Substitutions in a minibinder against a bacterial ESAT-6-like protein

The target is a bacterial ESAT-6-like protein. Its binding site is a long, largely hydrophobic surface formed by helices and a connecting loop. All structures and outcomes described here are computed predictions, untested by experiment.

Target sequence: MEGNLLVTPEKLTETSGQFSTCMNQVQTLTSNMMELIRGMSSFWEGEAASAYLNKFNELEDDIQRIHTMINEHVKDLEEMATIYKNAETRSQDIAMELRGDVL

Starting binder, 94 residues: SDDDDDDDDDDDKEKLKKIVKKLKKLIKKFEGSTLKELIADYEEIKELFEEIKENGDTELAEKLFKMIEKLLERIIKEALKTLEQPKEVIEENN

Predicted complex (target, then binder):
Amino acid sequence: MEGNLLVTPEKLTETSGQFSTCMNQVQTLTSNMMELIRGMSSFWEGEAASAYLNKFNELEDDIQRIHTMINEHVKDLEEMATIYKNAETRSQDIAMELRGDVL
Amino acid sequence: SDDDDDDDDDDDKEKLKKIVKKLKKLIKKFEGSTLKELIADYEEIKELFEEIKENGDTELAEKLFKMIEKLLERIIKEALKTLEQPKEVIEENN
């Protein structure tokens, strides 16, 4: 089944949609977790709480990098889908011109 | 305020043990969860946060931070897993 790695604009658009869904899910979960972390400052303060907040800053940086990676993949897939769609349209236009002009 | 006796301490200990059990169950449940399942399970995490906030216990807060850290690592792992799926679509020979 590996022989069907055909790249089509439709497959690229579907894959881009999957990446966008993943990006939305990551953003939602991260935002929810950070709200919980900030809400804890209402009842937990001190050096231990500060140490954990620093840890979450490091995790937030990791999550931001993943968000950037997902966004770059979405952009790349959308650009590839446009390129392939234009190539398919141009091939169809050439075929129609040949039919009307040359026989 | 005459009510700073040991009875409050014992009740808080029992609540704490129940909350810790809930935390451990959630952590195990979430180890295999997808991003979609984690979003649906967030309400359970929020309920547990409200219980910990009501008790105001710093040990519970530390355990909750540890659970959230593990959940964030899980989110990262599931996002990376999703990013690996398109290799079957993108690694087309042009």

Initially, the binder's second helix runs along the target from Gln25 to Phe43, while its third covers target residues including Met33, Trp44, Phe56 and Ile66. Each mutant is made from, and compared with, the best design so far, called the incumbent. All substitutions are in the binder.

Mutant 1. Carrying p.Phe65Ile + p.Val89Leu, the binder is predicted to bind less well than the starting design, which remains the incumbent. Binder Phe65, in the third helix, lies among target Ile37, Met40, Trp44, Tyr52 and Phe56, whereas binder Val89 only grazes target Lys11 and Thr15. The mutant cannot be placed reliably on the target. Isoleucine probably fills this broad, aromatic-rich pocket less well than a ring, although the two substitutions are not separated.

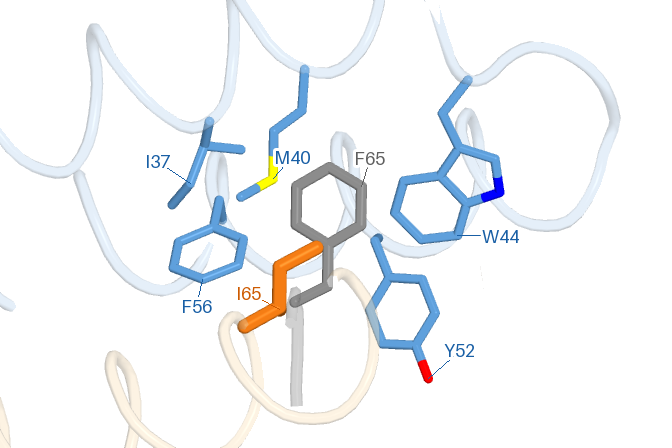
Binder p.Phe65Ile, with the old side chain gray, the new one orange, and target Ile37, Met40, Trp44, Tyr52 and Phe56 blue. Dashes in these pictures mark polar contacts in a single prediction; the text goes by what most predictions agree on, which may be fewer bonds.

Mutant 2. What p.Leu64Phe + p.Glu69Leu does is boost predicted binding, and this mutant becomes the incumbent. In the third helix, binder Phe64 rests against target Met40, which leucine hardly reached. Binder Leu69 keeps target Phe56 but gives up glutamate's salt bridge to target Lys55. Nearby, binder Lys66 gains a hydrogen bond to target Tyr52. Added nonpolar surface plausibly outweighs the lost charge pair, but neither substitution can be credited alone.

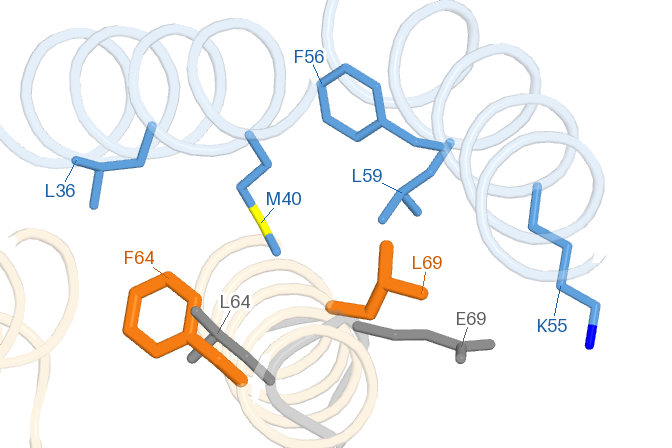
Binder p.Leu64Phe + p.Glu69Leu beside target Leu36, Met40, Lys55, Phe56 and Leu59.

Mutant 3. If p.Asn93Asp is introduced, the computed verdict for binding is essentially no change, and the incumbent stays. Near the binder's C terminus, Asn93 brushes target Leu6, while aspartate finds no lasting partner. So marginal a contact apparently costs little to lose.

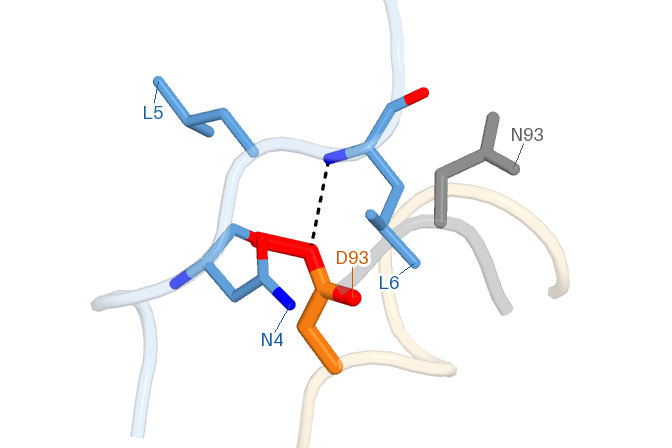
Binder p.Asn93Asp near target Asn4, Leu5 and Leu6, with the old binder overlaid on the new pose.

Mutant 4. With p.Asp41Lys + p.Phe64Leu, the modelled complex seems more loosely bound, and the pair is dropped. Binder Asp41, in the second helix, has no stable target contact, while the reversion at 64 removes the ring that meets target Met40. No dependable binding geometry emerges. This fits a useful role for binder Phe64, though the charge reversal may also matter.

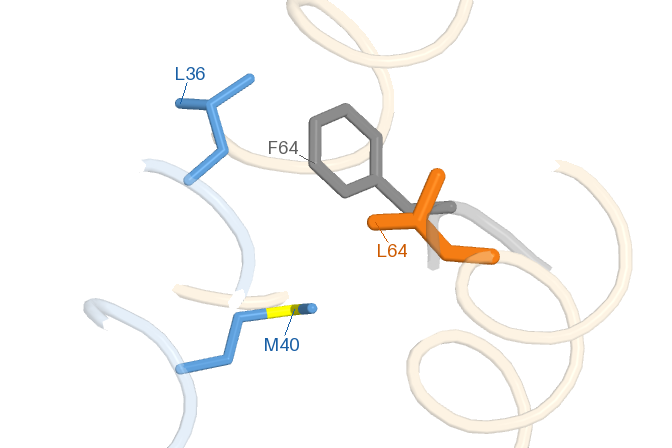
Binder p.Phe64Leu beside target Leu36 and Met40.

Mutant 5. Built from the incumbent, the p.Lys66Gln mutant is predicted to be neither a stronger nor a weaker binder, and is not kept. Both side chains lie against target Tyr52 and hydrogen-bond to it, suggesting that this third-helix position does not need a positive charge.

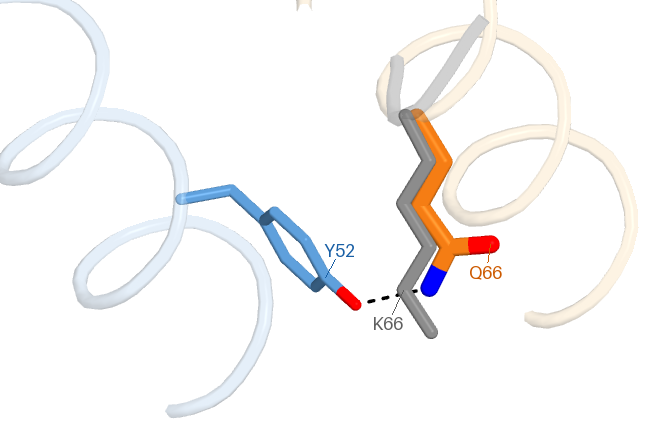
Binder p.Lys66Gln beside target Tyr52.

Mutant 6. Assessed against the target, p.Ile68Thr + p.Ala79Ser is expected to bind far less strongly than the incumbent, and is discarded. Binder Ile68 contacts target Met33 and Ile37, and binder Ala79 lightly touches target Cys22, Val26, Ile66 and Ile70. The mutant's placement is uncertain. Both substitutions put hydroxyl groups on the third helix's nonpolar face, where burial without a hydrogen-bond partner is probably costly.

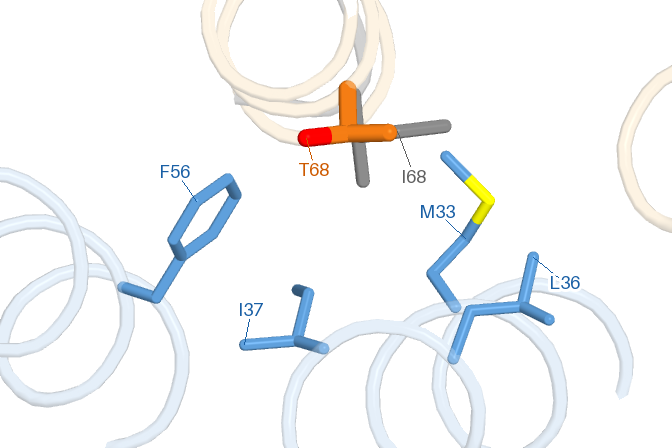
Binder p.Ile68Thr among target Met33, Leu36, Ile37 and Phe56.

Mutant 7. Carrying p.Ile45Val + p.Phe49Ile, the binder is impaired in predicted binding, so the incumbent stands. In the second helix, binder Phe49 spans target Leu36, Gly39, Met40 and Phe43, while binder Ile45 skims target Met33 and Leu36. The mutant has no trustworthy pose to inspect. Both side chains shrink, which may leave gaps, particularly over the target glycine.

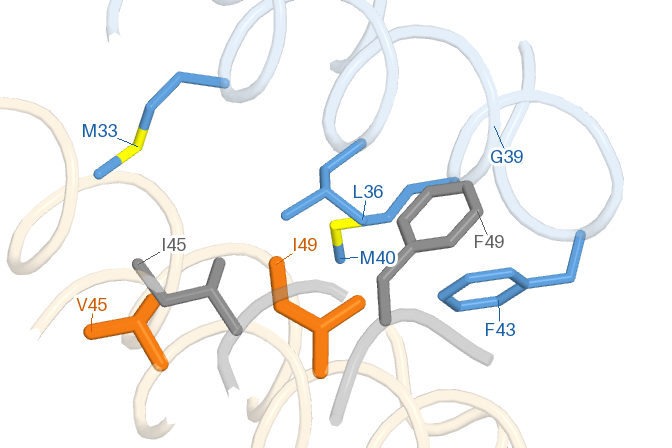
Binder p.Ile45Val + p.Phe49Ile with target Met33, Leu36, Gly39, Met40 and Phe43.

Mutant 8. The effect of p.Phe65Thr + p.Leu83Asp is to reduce modelled binding, and neither substitution is retained. Binder Phe65 occupies the pocket by target Trp44 and Phe56, and binder Leu83 meets target Phe19, Met69, Ile70 and His73. The new contacts cannot be assigned with confidence. A small polar group and a carboxylate are likely poor replacements at these two mostly hydrophobic patches.

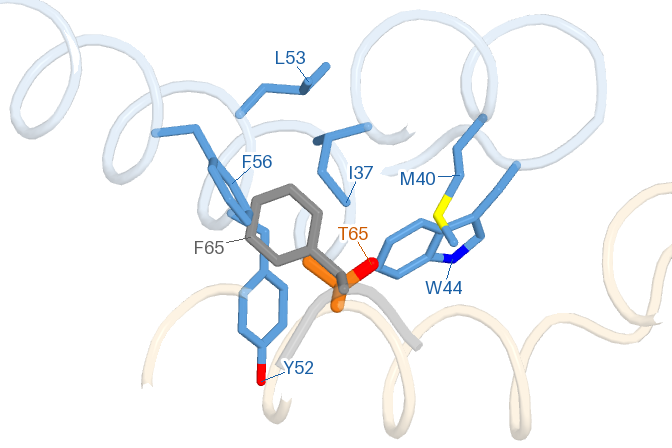
Binder p.Phe65Thr among target Ile37, Met40, Trp44, Tyr52, Leu53 and Phe56.

Mutant 9. If p.Ile76Ala is introduced, the predicted verdict is improved binding, making this the incumbent. Midway along the third helix, binder Ile76 touches target Leu59, Ile63 and Ile66, of which alanine keeps only Ile63. Binder Tyr42, Ile68 and Leu69 gain contacts with target Met33, Phe56 and Tyr52, respectively, while some others lapse, including binder Glu62's hydrogen bond to target Tyr52. The smaller, helix-favoring residue may let neighboring side chains settle better.

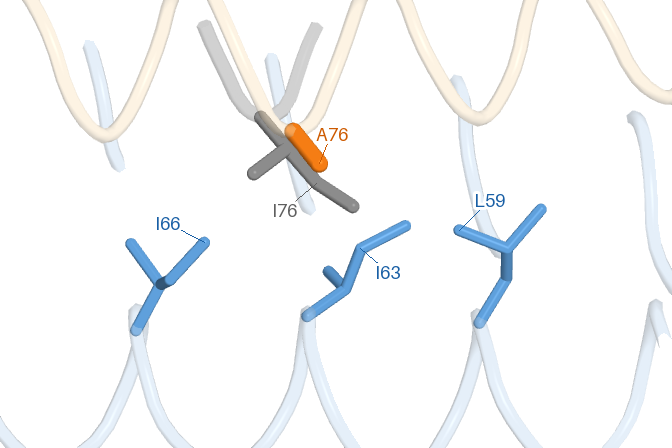
Binder p.Ile76Ala facing target Leu59, Ile63 and Ile66.

Mutant 10. With p.Lys53Val, the computed complex seems less tightly bound, and the incumbent is unchanged. Either residue at this second-helix position touches target Phe43, but in the mutant, binder Phe49 loses that ring as contacts form around target Met40. Lysine's long, flexible chain may suit this edge better than branched valine, which is also less favorable in helices.

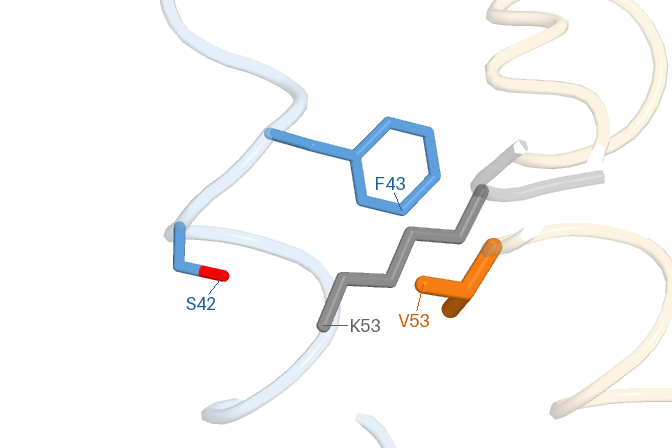
Binder p.Lys53Val beside target Ser42 and Phe43.

Mutant 11. The p.Asn55Leu + p.Pro86Ser mutant is predicted to be much the stronger binder, and becomes the incumbent. Binder position 55 has no persistent target contact before or after. Binder Pro86 has none either, whereas Ser86 meets target Phe19 and hydrogen-bonds to target His73. Binder Val89 also reaches target Phe19. Removing proline may regularize the end of the third helix and extend the interface, though an indirect contribution from binder Leu55 cannot be excluded.

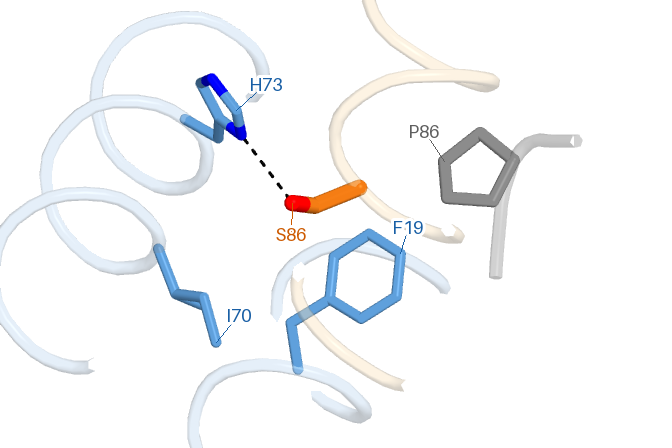
Binder p.Pro86Ser near target Phe19, Ile70 and His73, with the old binder overlaid on the new pose.

Mutant 12. On assessment, p.Ile68Leu + p.Lys87Glu is expected to bind about as strongly as the incumbent, which stays. Binder Leu68 keeps target Met33 and Phe56 and trades target Ile37 for Leu36. Binder Glu87 leans on target His73, which lysine only grazed. The swap at 68 seems to preserve the hydrophobic fit, and the added contact brings no evident gain.

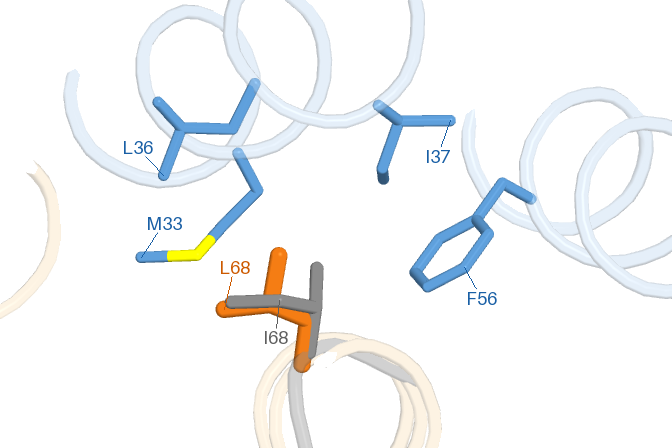
Binder p.Ile68Leu among target Met33, Leu36, Ile37 and Phe56.

Mutant 13. Carrying p.Ile90Val, the binder is essentially unchanged in predicted binding, and isoleucine is retained. Late in the third helix, valine still reaches target His73 and Leu77 but loses target Met80. That contact may be dispensable, or offset by a new one between binder Asn93 and target Leu12.

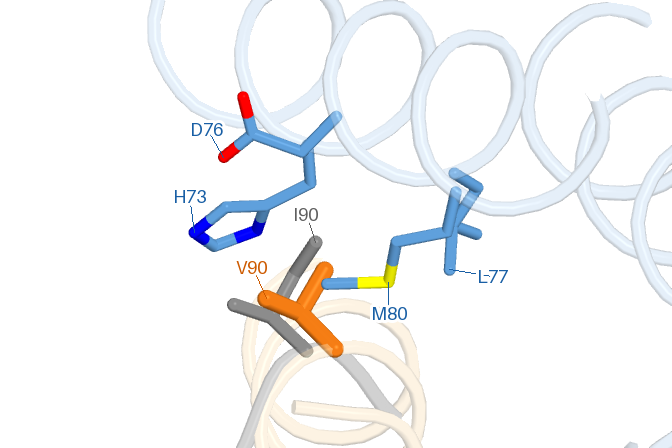
Binder p.Ile90Val beside target His73, Asp76, Leu77 and Met80.

Mutant 14. What p.Lys87Glu + p.Asn93His does is leave modelled binding much as it was, so the pair is not adopted. Binder Glu87 again rests on target His73. Binder Asn93 now contacts target Met80, and histidine adds target Val7, Leu12 and Tyr84. The contacts do not explain why this wider footprint brings no benefit.

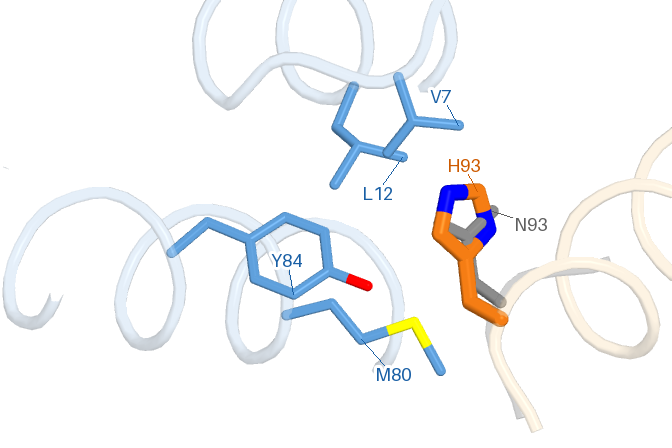
Binder p.Asn93His with target Val7, Leu12, Met80 and Tyr84.

Mutant 15. If p.Ile68Leu + p.Glu92Met is introduced, computed binding shows no clear change, and the incumbent holds. Binder Leu68 keeps target Phe56 but exchanges target Met33 and Ile37 for Leu36. Binder Glu92 scarcely reaches target Leu5, and methionine makes no sustained contact. Position 68 again appears to accept either aliphatic isomer.

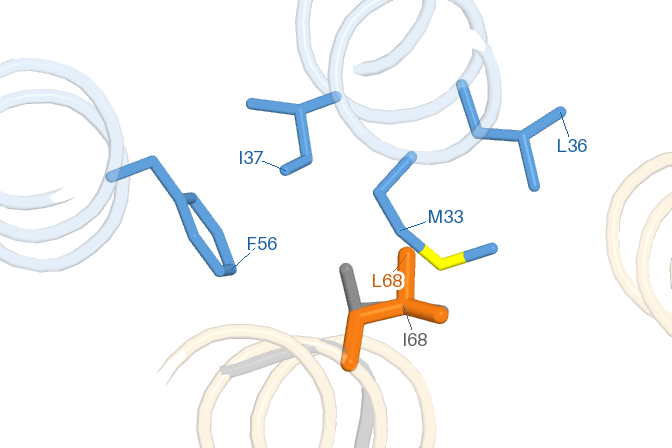
Binder p.Ile68Leu facing target Met33, Leu36, Ile37 and Phe56.

Mutant 16. With p.Leu35Tyr + p.Ser86Glu, the predicted complex seems far more loosely bound, and the mutant is rejected. In the second helix, binder Leu35 sits against target Gln25 and Leu29, whereas tyrosine shifts to target Cys22 and Val26. Binder Glu86 still touches target Phe19 and His73 but lacks serine's hydrogen bond. Binder Tyr42 also loses its hydrogen bond to the backbone of target Asn32. The bulky ring may displace the second helix, and glutamate may fit poorly, but their shares of the loss are unknown.

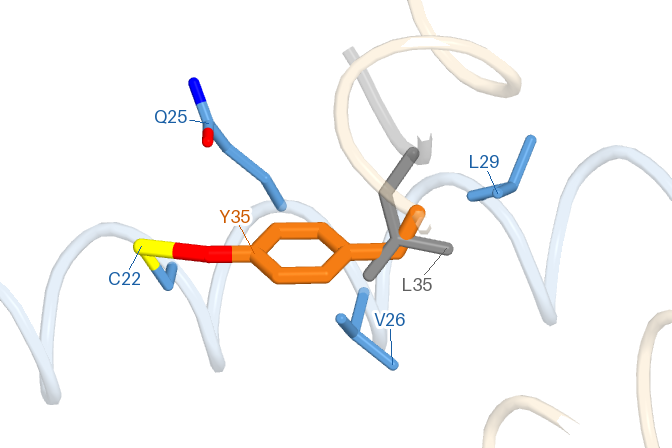
Binder p.Leu35Tyr beside target Cys22, Gln25, Val26 and Leu29.

The best design overall is mutant 11, which carries p.Asn55Leu + p.Leu64Phe + p.Glu69Leu + p.Ile76Ala + p.Pro86Ser. It is predicted to bind far better than the start, with a confidently modelled interface.

Final binder: SDDDDDDDDDDDKEKLKKIVKKLKKLIKKFEGSTLKELIADYEEIKELFEEIKELGDTELAEKFFKMILKLLERIAKEALKTLEQSKEVIEENN

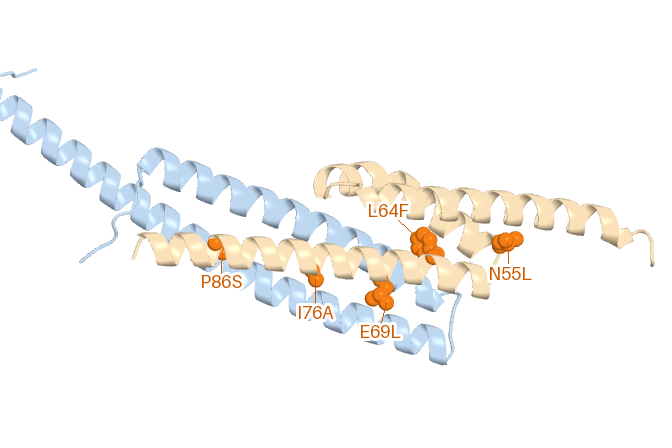
The final complex, with the target pale blue, the binder pale orange and the side chains that differ from the start as orange spheres.

The predictions favor a continuous hydrophobic face across two binder helices. Binder Phe49 and Phe65 cover the region around target Phe43 and Trp44, supported by the pair Phe64 and Leu69 and by isoleucine or leucine at 68. Binder Leu35, Tyr42, Leu72, Ile75 and Leu83 continue this face. Alanine is preferred to isoleucine at binder position 76, and lysine to valine at 53, while 66 accepts lysine or glutamine. Serine at 86, hydrogen-bonded to target His73, is favored in combination with binder Leu55.

The changes to avoid, each tested only within a pair, are smaller nonaromatic residues at binder positions 49, 64 and 65, polar or charged groups at 68, 79 and 83, and tyrosine at 35 with glutamate at 86. The extra contacts made at binder positions 87 and 93 bring no predicted gain, suggesting that fit along the hydrophobic face matters more than a wider footprint.